Side-chain swaps in a nanobody modelled against CcdB

The target is the toxin CcdB from Sulfitobacter.

Target sequence: MSKYNLHPTQVEGEYLLDVQTDLLDVQSTRMMVPVLPQAAVPNAVRSLHPAFDMDGKMFVMATHLMGAVPKAALRPPIRNFAEHGDQITRALDFLFQGY

Starting nanobody, numbered sequentially along the chain: EVQLVESGGGVVQPGGSLRLSCVASRISIRGKVIAWYRQTPGNQRDWLATITSDGATGYADSVKGRFTVSRDNAKNTVYLQMNSLRPEDTALYYCRDLRTPYWGQGTLVTVSS

Structure prediction before any mutation:
């Protein structure tokens, strides 16, 4: 599994973003953050919920909904968000540190 | 583990109304973000509405203005009030705690003349 992979789910327009380092890939789960349509996350906080344009639609990283997902339950990834790595890391820091 | 049960589905005429319930058992909905979805045969599930722990709401464009999500923490229940129903609203309706991958059995809404 690769950090920043974006995995589709059984819900149209909902994805799971892998935020776990590949150096810690020894367990049966990966730490994931839901990526949801912007309207599905009302009262988004800019520092916590970075937004991404995917094919003309706006999605947000629902950082506060982070959780472990079994590797066996993941569908194949459709893209990798490494280009957004600074935004993603900043959101995780905000979640845990409260900058 | 699935702790949310959908109910309130049925058959209604176009233009009618229904209120769906999403009832939690064994756990509290306080602090949880709950969303409603629907699914037609052969398609993925579609997000419809979200209600946050503090009562903020969001809606998909297809239902905005017709559907209202609300919560009653004392009754451990989230509601979906559906007004001005159309035949295209016919589907199996689900609620889910956004932090979990678990789905209930859903409640069937049929809108037909």
């Amino acid at each position: 599994m690769s950090k920043y992979n974006l995995h589709p789910t059984q819900v149209e327009g909902e994805y799971l973003l892998d935020v776990q380092t590949d150096l810690l890939d020894v367990q049966s789960t990966r730490m994931m953050v839901p990526v949801l349509p912007q309207a599905a996350v009302p009262n988004a906080v800019r520092s916590l919920h970075p937004a991404f344009d995917m094919d003309g639609k706006m999605f947000v990283m629902a950082t506060h909904l982070m959780g472990a997902v079994p590797k066996a339950a993941l569908r194949p990834p459709i893209r990798n968000f490494a280009e957004h790595g600074d935004q993603i890391t900043r959101a995780l820091d905000f979640l845990f540190q409260g900058y | 583990e699935v702790q949310l049960v959908e109910s309130g589905g049925g058959v209604v005429q176009p233009g009618g109304s229904l209120r769906l319930s999403c009832v939690a058992s064994r756990i509290s909905i306080r602090g949880k973000v709950i969303a409603w979805y629907r699914q037609t045969p052969g398609n993925q599930r579609d997000w419809l509405a979200t209600i946050t722990s503090d009562g903020a709401t969001g809606y998909a464009d297809s239902v905005k203005g017709r559907f209202t999500v609300s919560r009653d923490n004392a009754k451990n229940t989230v509601y979906l009030q559906m007004n001005s129903l159309r035949p295209e609203d016919t589907a199996l309706y689900y609620c889910r705690d956004l932090r979990t991958p678990y789905w209930g059995q859903g409640t069937l809404v049929t809108v037909s003349s």

Every structure and outcome here is a computational prediction, not a laboratory measurement.

Round 1 makes the CDR2 swaps T50->S/T57->V. Binder T50 hydrogen-bonds to the backbone of target A40 and rests against target P42, which binder T57 only grazes. The modelled interface deteriorates, and the starting sequence remains the working design. S50 keeps the hydrogen bond but loses the packing, so the missing methyl group may matter, although neither swap is isolated.

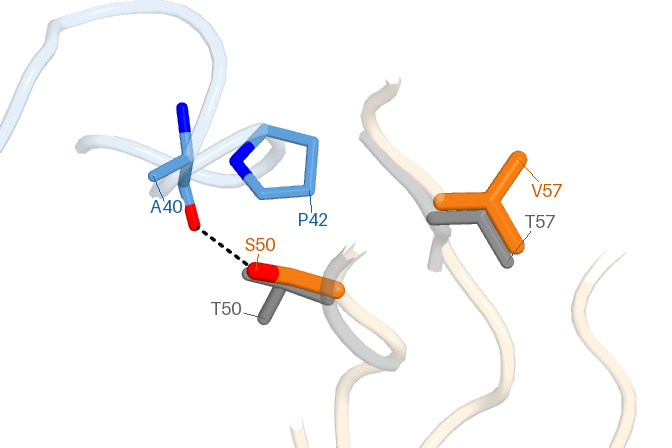
T50->S/T57->V near target A40 and P42, with old side chains gray, new ones orange and target residues blue. Here and below, any dashes link polar atoms that lie close in one sampled model; some don't hold up in repeat predictions, and the text doesn't count them.

Round 2 tries T50->W at the same contact with target A40 and P42. The swap is predicted to be strongly deleterious and is dropped. The variant cannot be placed reliably on the target, plausibly because an indole ring needs far more room than threonine.

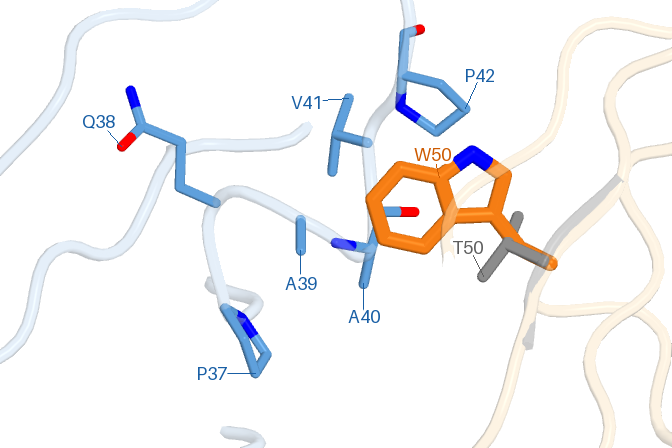
T50->W laid onto the earlier pose, with target P37 through P42.

In round 3, A56->F enlarges a CDR2 residue that leans on target P42. The predicted effect is neutral, so alanine stays. The ring also reaches target N43, with no evident benefit.

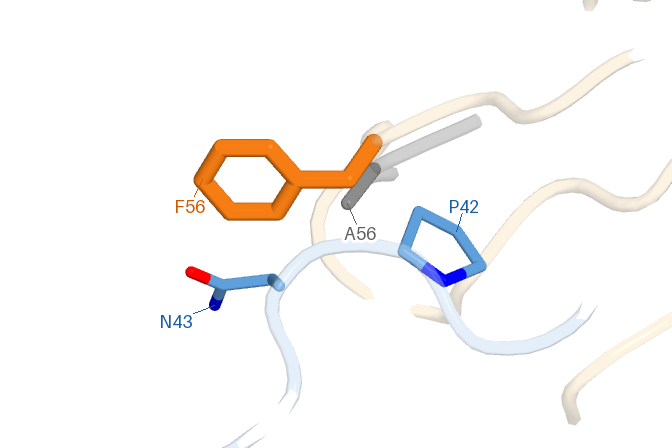
A56->F beside target P42 and N43.

Round 4 introduces P101->F in CDR3, where proline makes no consistent contact with the target. The modelled interface improves, and F101 joins the working design. It lies against target L16 and V69, probably covering nonpolar surface that proline cannot reach. Binder R45 also gains packing against target Q10.

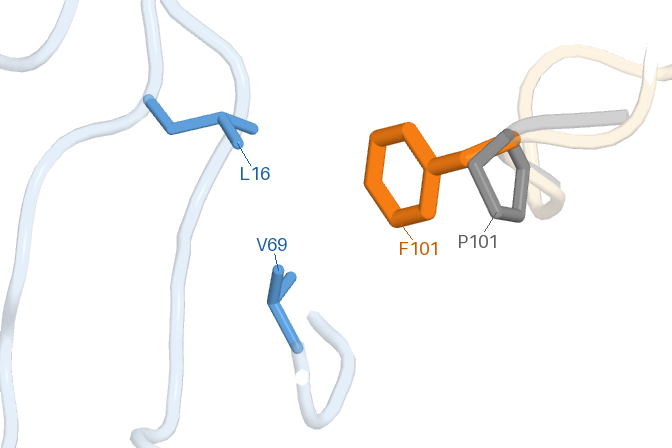
P101->F beside target L16 and V69.

Round 5 tests G58->R at a CDR2 glycine that skims target A39 and P42. This is expected to reduce affinity sharply, and glycine is retained. No dependable binding arrangement emerges, suggesting that a long, charged side chain does not fit so close to the target.

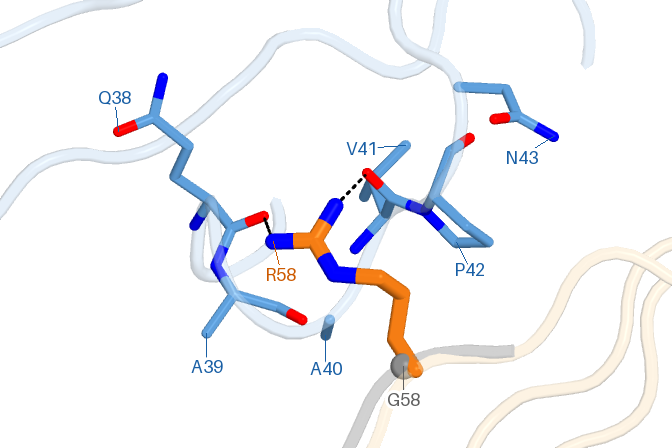
G58->R with target Q38 through N43.

Round 6 repeats A56->F, next to target P42, with binder F101 now present. The modelled interface is essentially unchanged, and the swap is set aside. Phenylalanine again adds a contact with target N43, whose polar side chain may offer a ring little reward.

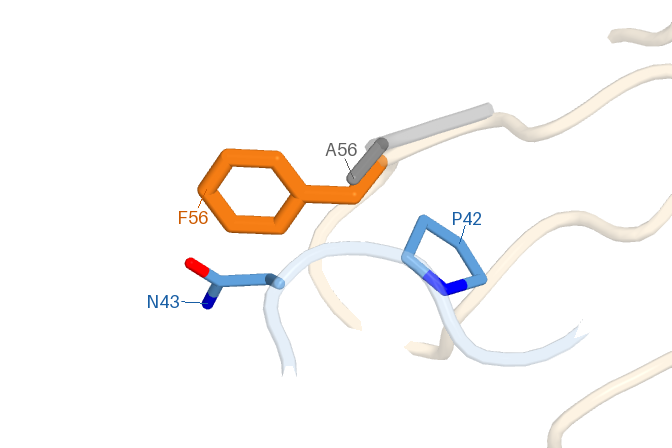
A56->F with target P42 and N43.

Round 7 gives the same alanine, still against target P42, a branched side chain through A56->V. This too is predicted to be neutral and is not adopted. Valine touches target P42 and N43, while binder R45 loses its packing against target Q10. The position seems to accept a range of sizes.

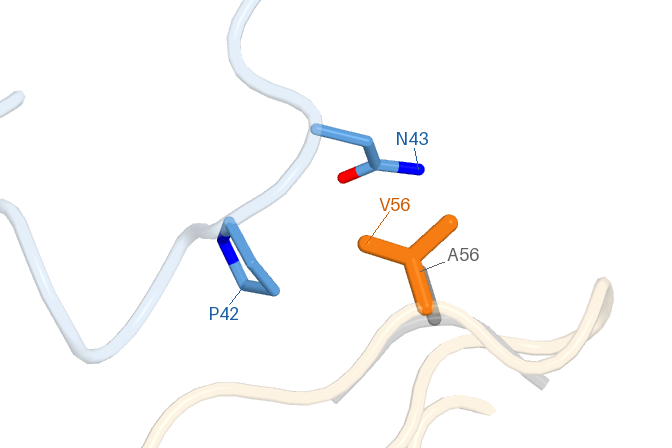
A56->V beside target P42 and N43.

Round 8 combines R96->S/F101->P in CDR3. Binder R96 forms a salt bridge with target E14, and binder F101 covers target L16 and V69. The modelled interface deteriorates severely, leaving no reliable pose, and both swaps are discarded. Because the starting design docks with P101, the lost charge pair is the likelier cause, but R96->S is not tested alone.

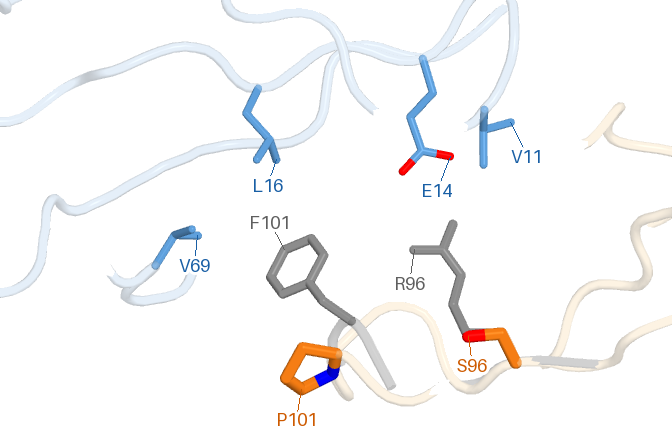
R96->S/F101->P laid onto the earlier pose, with target V11, E14, L16 and V69.

In round 9, L98->G removes a CDR3 side chain that sits against target L65. The swap is expected to enhance affinity and is carried forward. G98 only brushes target P34 and L65, but binder V33 in CDR1 now meets L65. Binder R45 loses its packing against target Q10, and binder T50 its hydrogen bond to target A40. Glycine may let the loops settle more comfortably around target L65, though the contacts alone do not explain the gain.

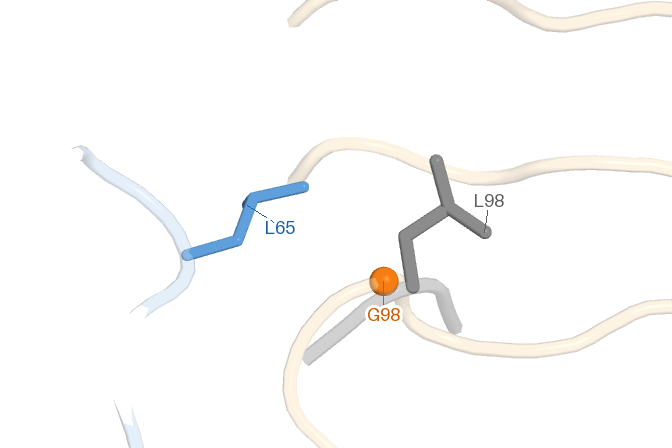
L98->G beside target L65.

Round 10 tries A56->Y, at an alanine that now touches both target P42 and N43. No real change in affinity is expected, and the working design stands. Tyrosine keeps both contacts and binder T52 also reaches target N43, apparently adding little.

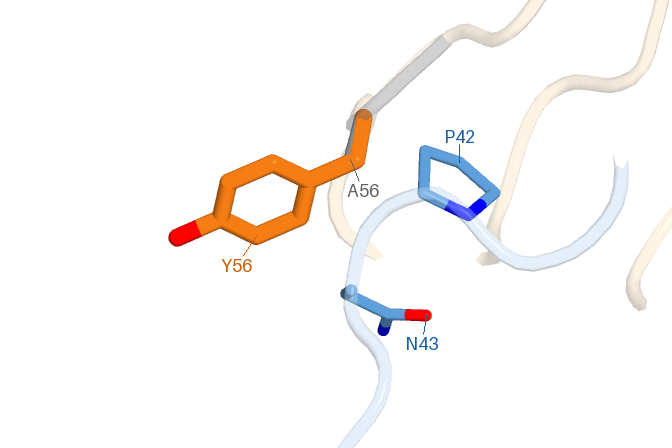
A56->Y beside target P42 and N43.

Round 11 pairs T52->V/R99->H, at CDR2 and CDR3 residues that contact target P42 and L65, respectively. The pair is predicted to be neutral and is not kept. Each replacement retains its partner, suggesting that neither contact needs the original chemistry. Binder D54 gains a hydrogen bond to target N43 and binder R45 regains packing against target Q10, without net benefit.

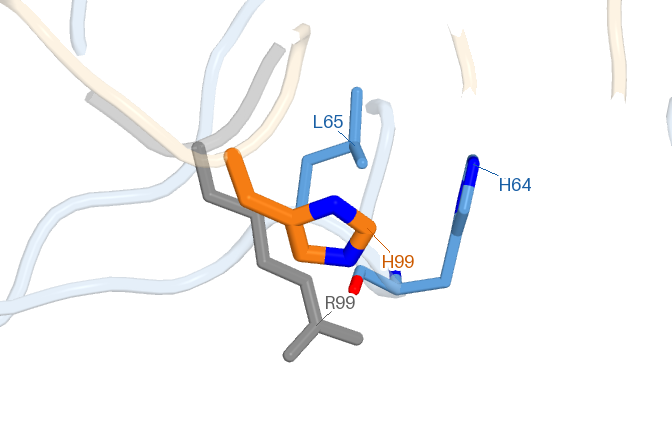
R99->H beside target H64 and L65.

Round 12 applies F101->N to the ring lying on target L16 and V69. The swap is predicted to be deleterious, so phenylalanine stays. Asparagine leaves both residues and only grazes target Q10, probably being too short and polar for this patch. Binder V33 also loses target L65, and a new hydrogen bond from binder D54 to target N43 does not compensate.

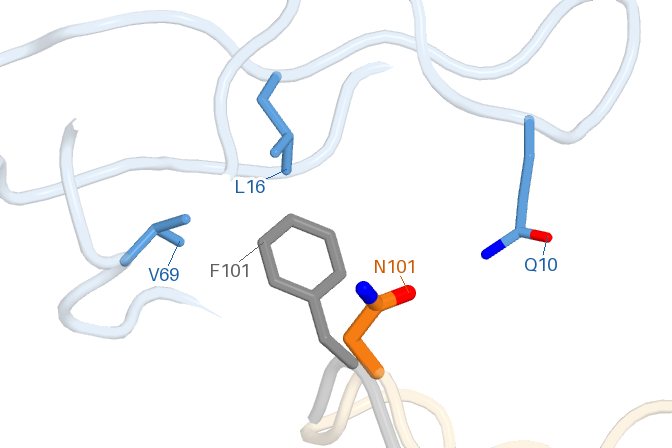
F101->N with target Q10, L16 and V69.

Round 13 makes V33->A/R96->Y, altering the binder's contact with target L65 and its salt bridge to target E14. Expected affinity falls steeply, and the pair is rejected. The variant has no trustworthy pose. Tyrosine cannot replace arginine's charge, which fits the reading of round 8, but trimming V33 may contribute as well.

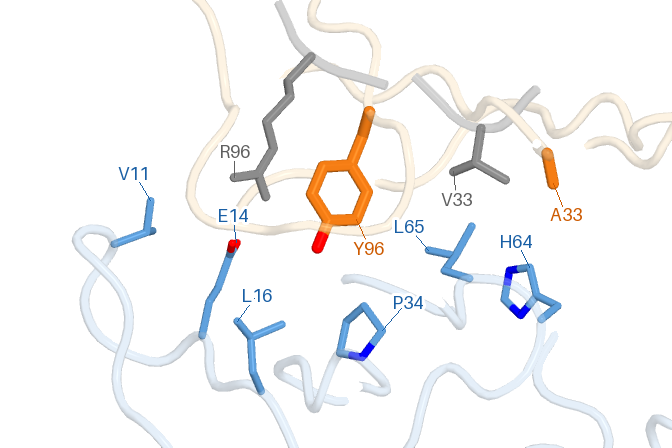
V33->A/R96->Y with target V11, E14, L16, P34, H64 and L65.

Round 14 brings together A56->F/R99->A, where binder A56 touches target P42 and N43 and binder R99 touches target L65. The modelled interface improves, and both swaps enter the working design. Each keeps its partners, and binder T50 gains packing against target P42. Since A56->F alone is neutral in earlier backgrounds, shedding the long, charged R99 may be what helps, but a joint effect cannot be excluded.

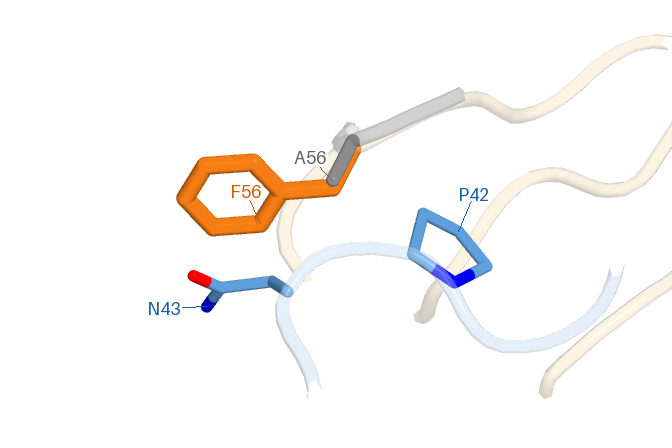
A56->F next to target P42 and N43.

In round 15, F101->R replaces the aromatic contact with target L16 and V69. The swap is predicted to be beneficial and is kept. Of the two, R101 touches only L16, and binder A99 loses its contact with target L65. Arginine's long aliphatic stem may reach L16 where proline and asparagine cannot, but the contacts do not explain its advantage over phenylalanine.

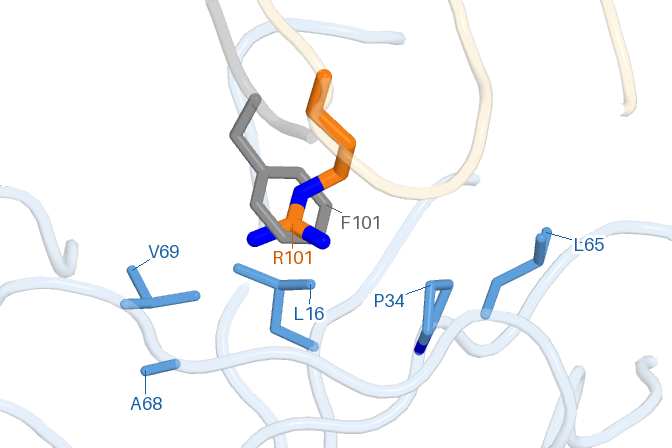
F101->R with target L16, P34, L65, A68 and V69.

Round 16 tests G58->V at the glycine lightly touching target A39 and P42. A large loss of affinity is predicted, and the swap is dropped. The nanobody adopts a different pose, with its V58 against target I78 and R79. Together with the arginine result, this suggests that the original pose leaves little room for a side chain here.

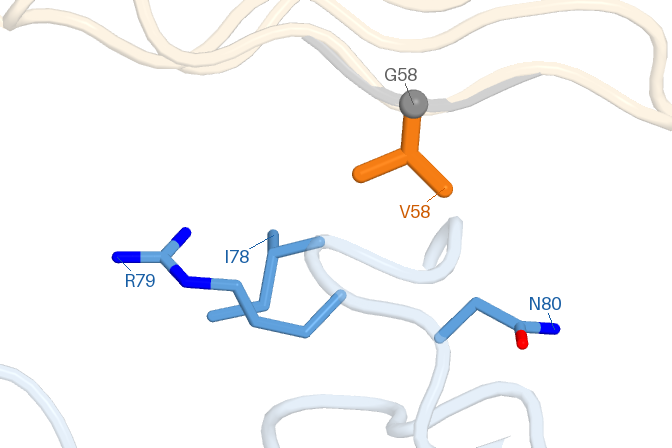
G58->V with target I78, R79 and N80, the old binder laid onto the new pose.

Round 17 makes T50->I/Y59->Q in CDR2. In the working design, T50 again hydrogen-bonds to the backbone of target A40 and rests on target P42, while binder Y59 just reaches target A39. The modelled interface deteriorates drastically, and neither swap is retained. No convincing pose is found. Isoleucine is bulkier than threonine and lacks its hydroxyl, a plausible cause, although the effect of Y59->Q cannot be separated.

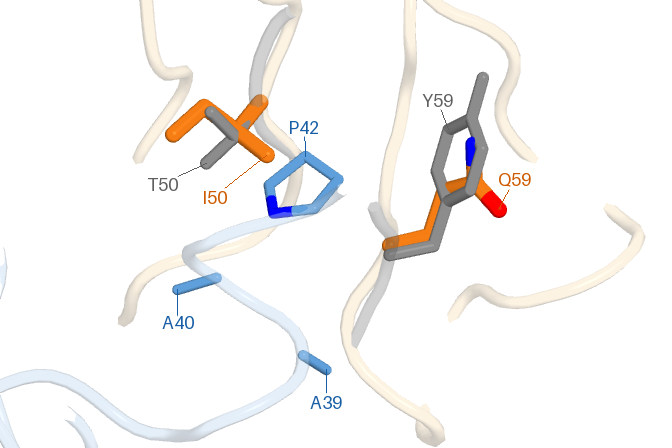
T50->I/Y59->Q laid onto the earlier pose, with target A39, A40 and P42.

The best design overall is that of round 15, carrying A56->F/L98->G/R99->A/P101->R relative to the start. Its interface is modelled with confidence and is predicted to be far better than the original.

Final sequence: EVQLVESGGGVVQPGGSLRLSCVASRISIRGKVIAWYRQTPGNQRDWLATITSDGFTGYADSVKGRFTVSRDNAKNTVYLQMNSLRPEDTALYYCRDGATRYWGQGTLVTVSS

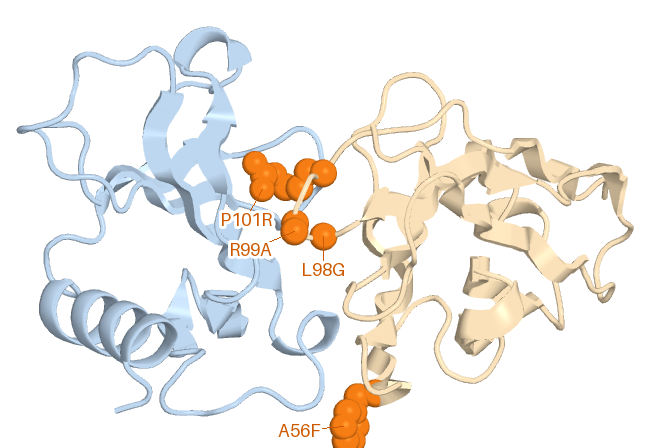
The final complex, with the target pale blue, the binder pale orange and side chains that differ from the start as orange spheres.

Against this target, the predictions favor a binder that uses its framework as well as its loops. Binder Q44 and R45 hydrogen-bond along target T9, Q10 and E12, largely to the backbone. The binder's aromatic Y37 and W103 lie against target V11, and its W47 covers target A39 and A40. These positions are never varied, so their importance is inferred from the modelled structure alone.

In CDR3, the predictions favor arginine at 96 to pair with target E14, and a long side chain at 101 that reaches target L16, with arginine ahead of phenylalanine. Near target L65 they prefer glycine at 98, with binder V33 supplying the packing, and alanine at 99, at least alongside F56. In CDR2, they favor threonine at 50, small enough to fit and able to engage both target A40 and P42, and glycine at 58, while 56 accepts small and aromatic residues alike. They argue against bulk at 50 or 58, proline or a short polar residue at 101, and combinations that remove the positive charge at 96.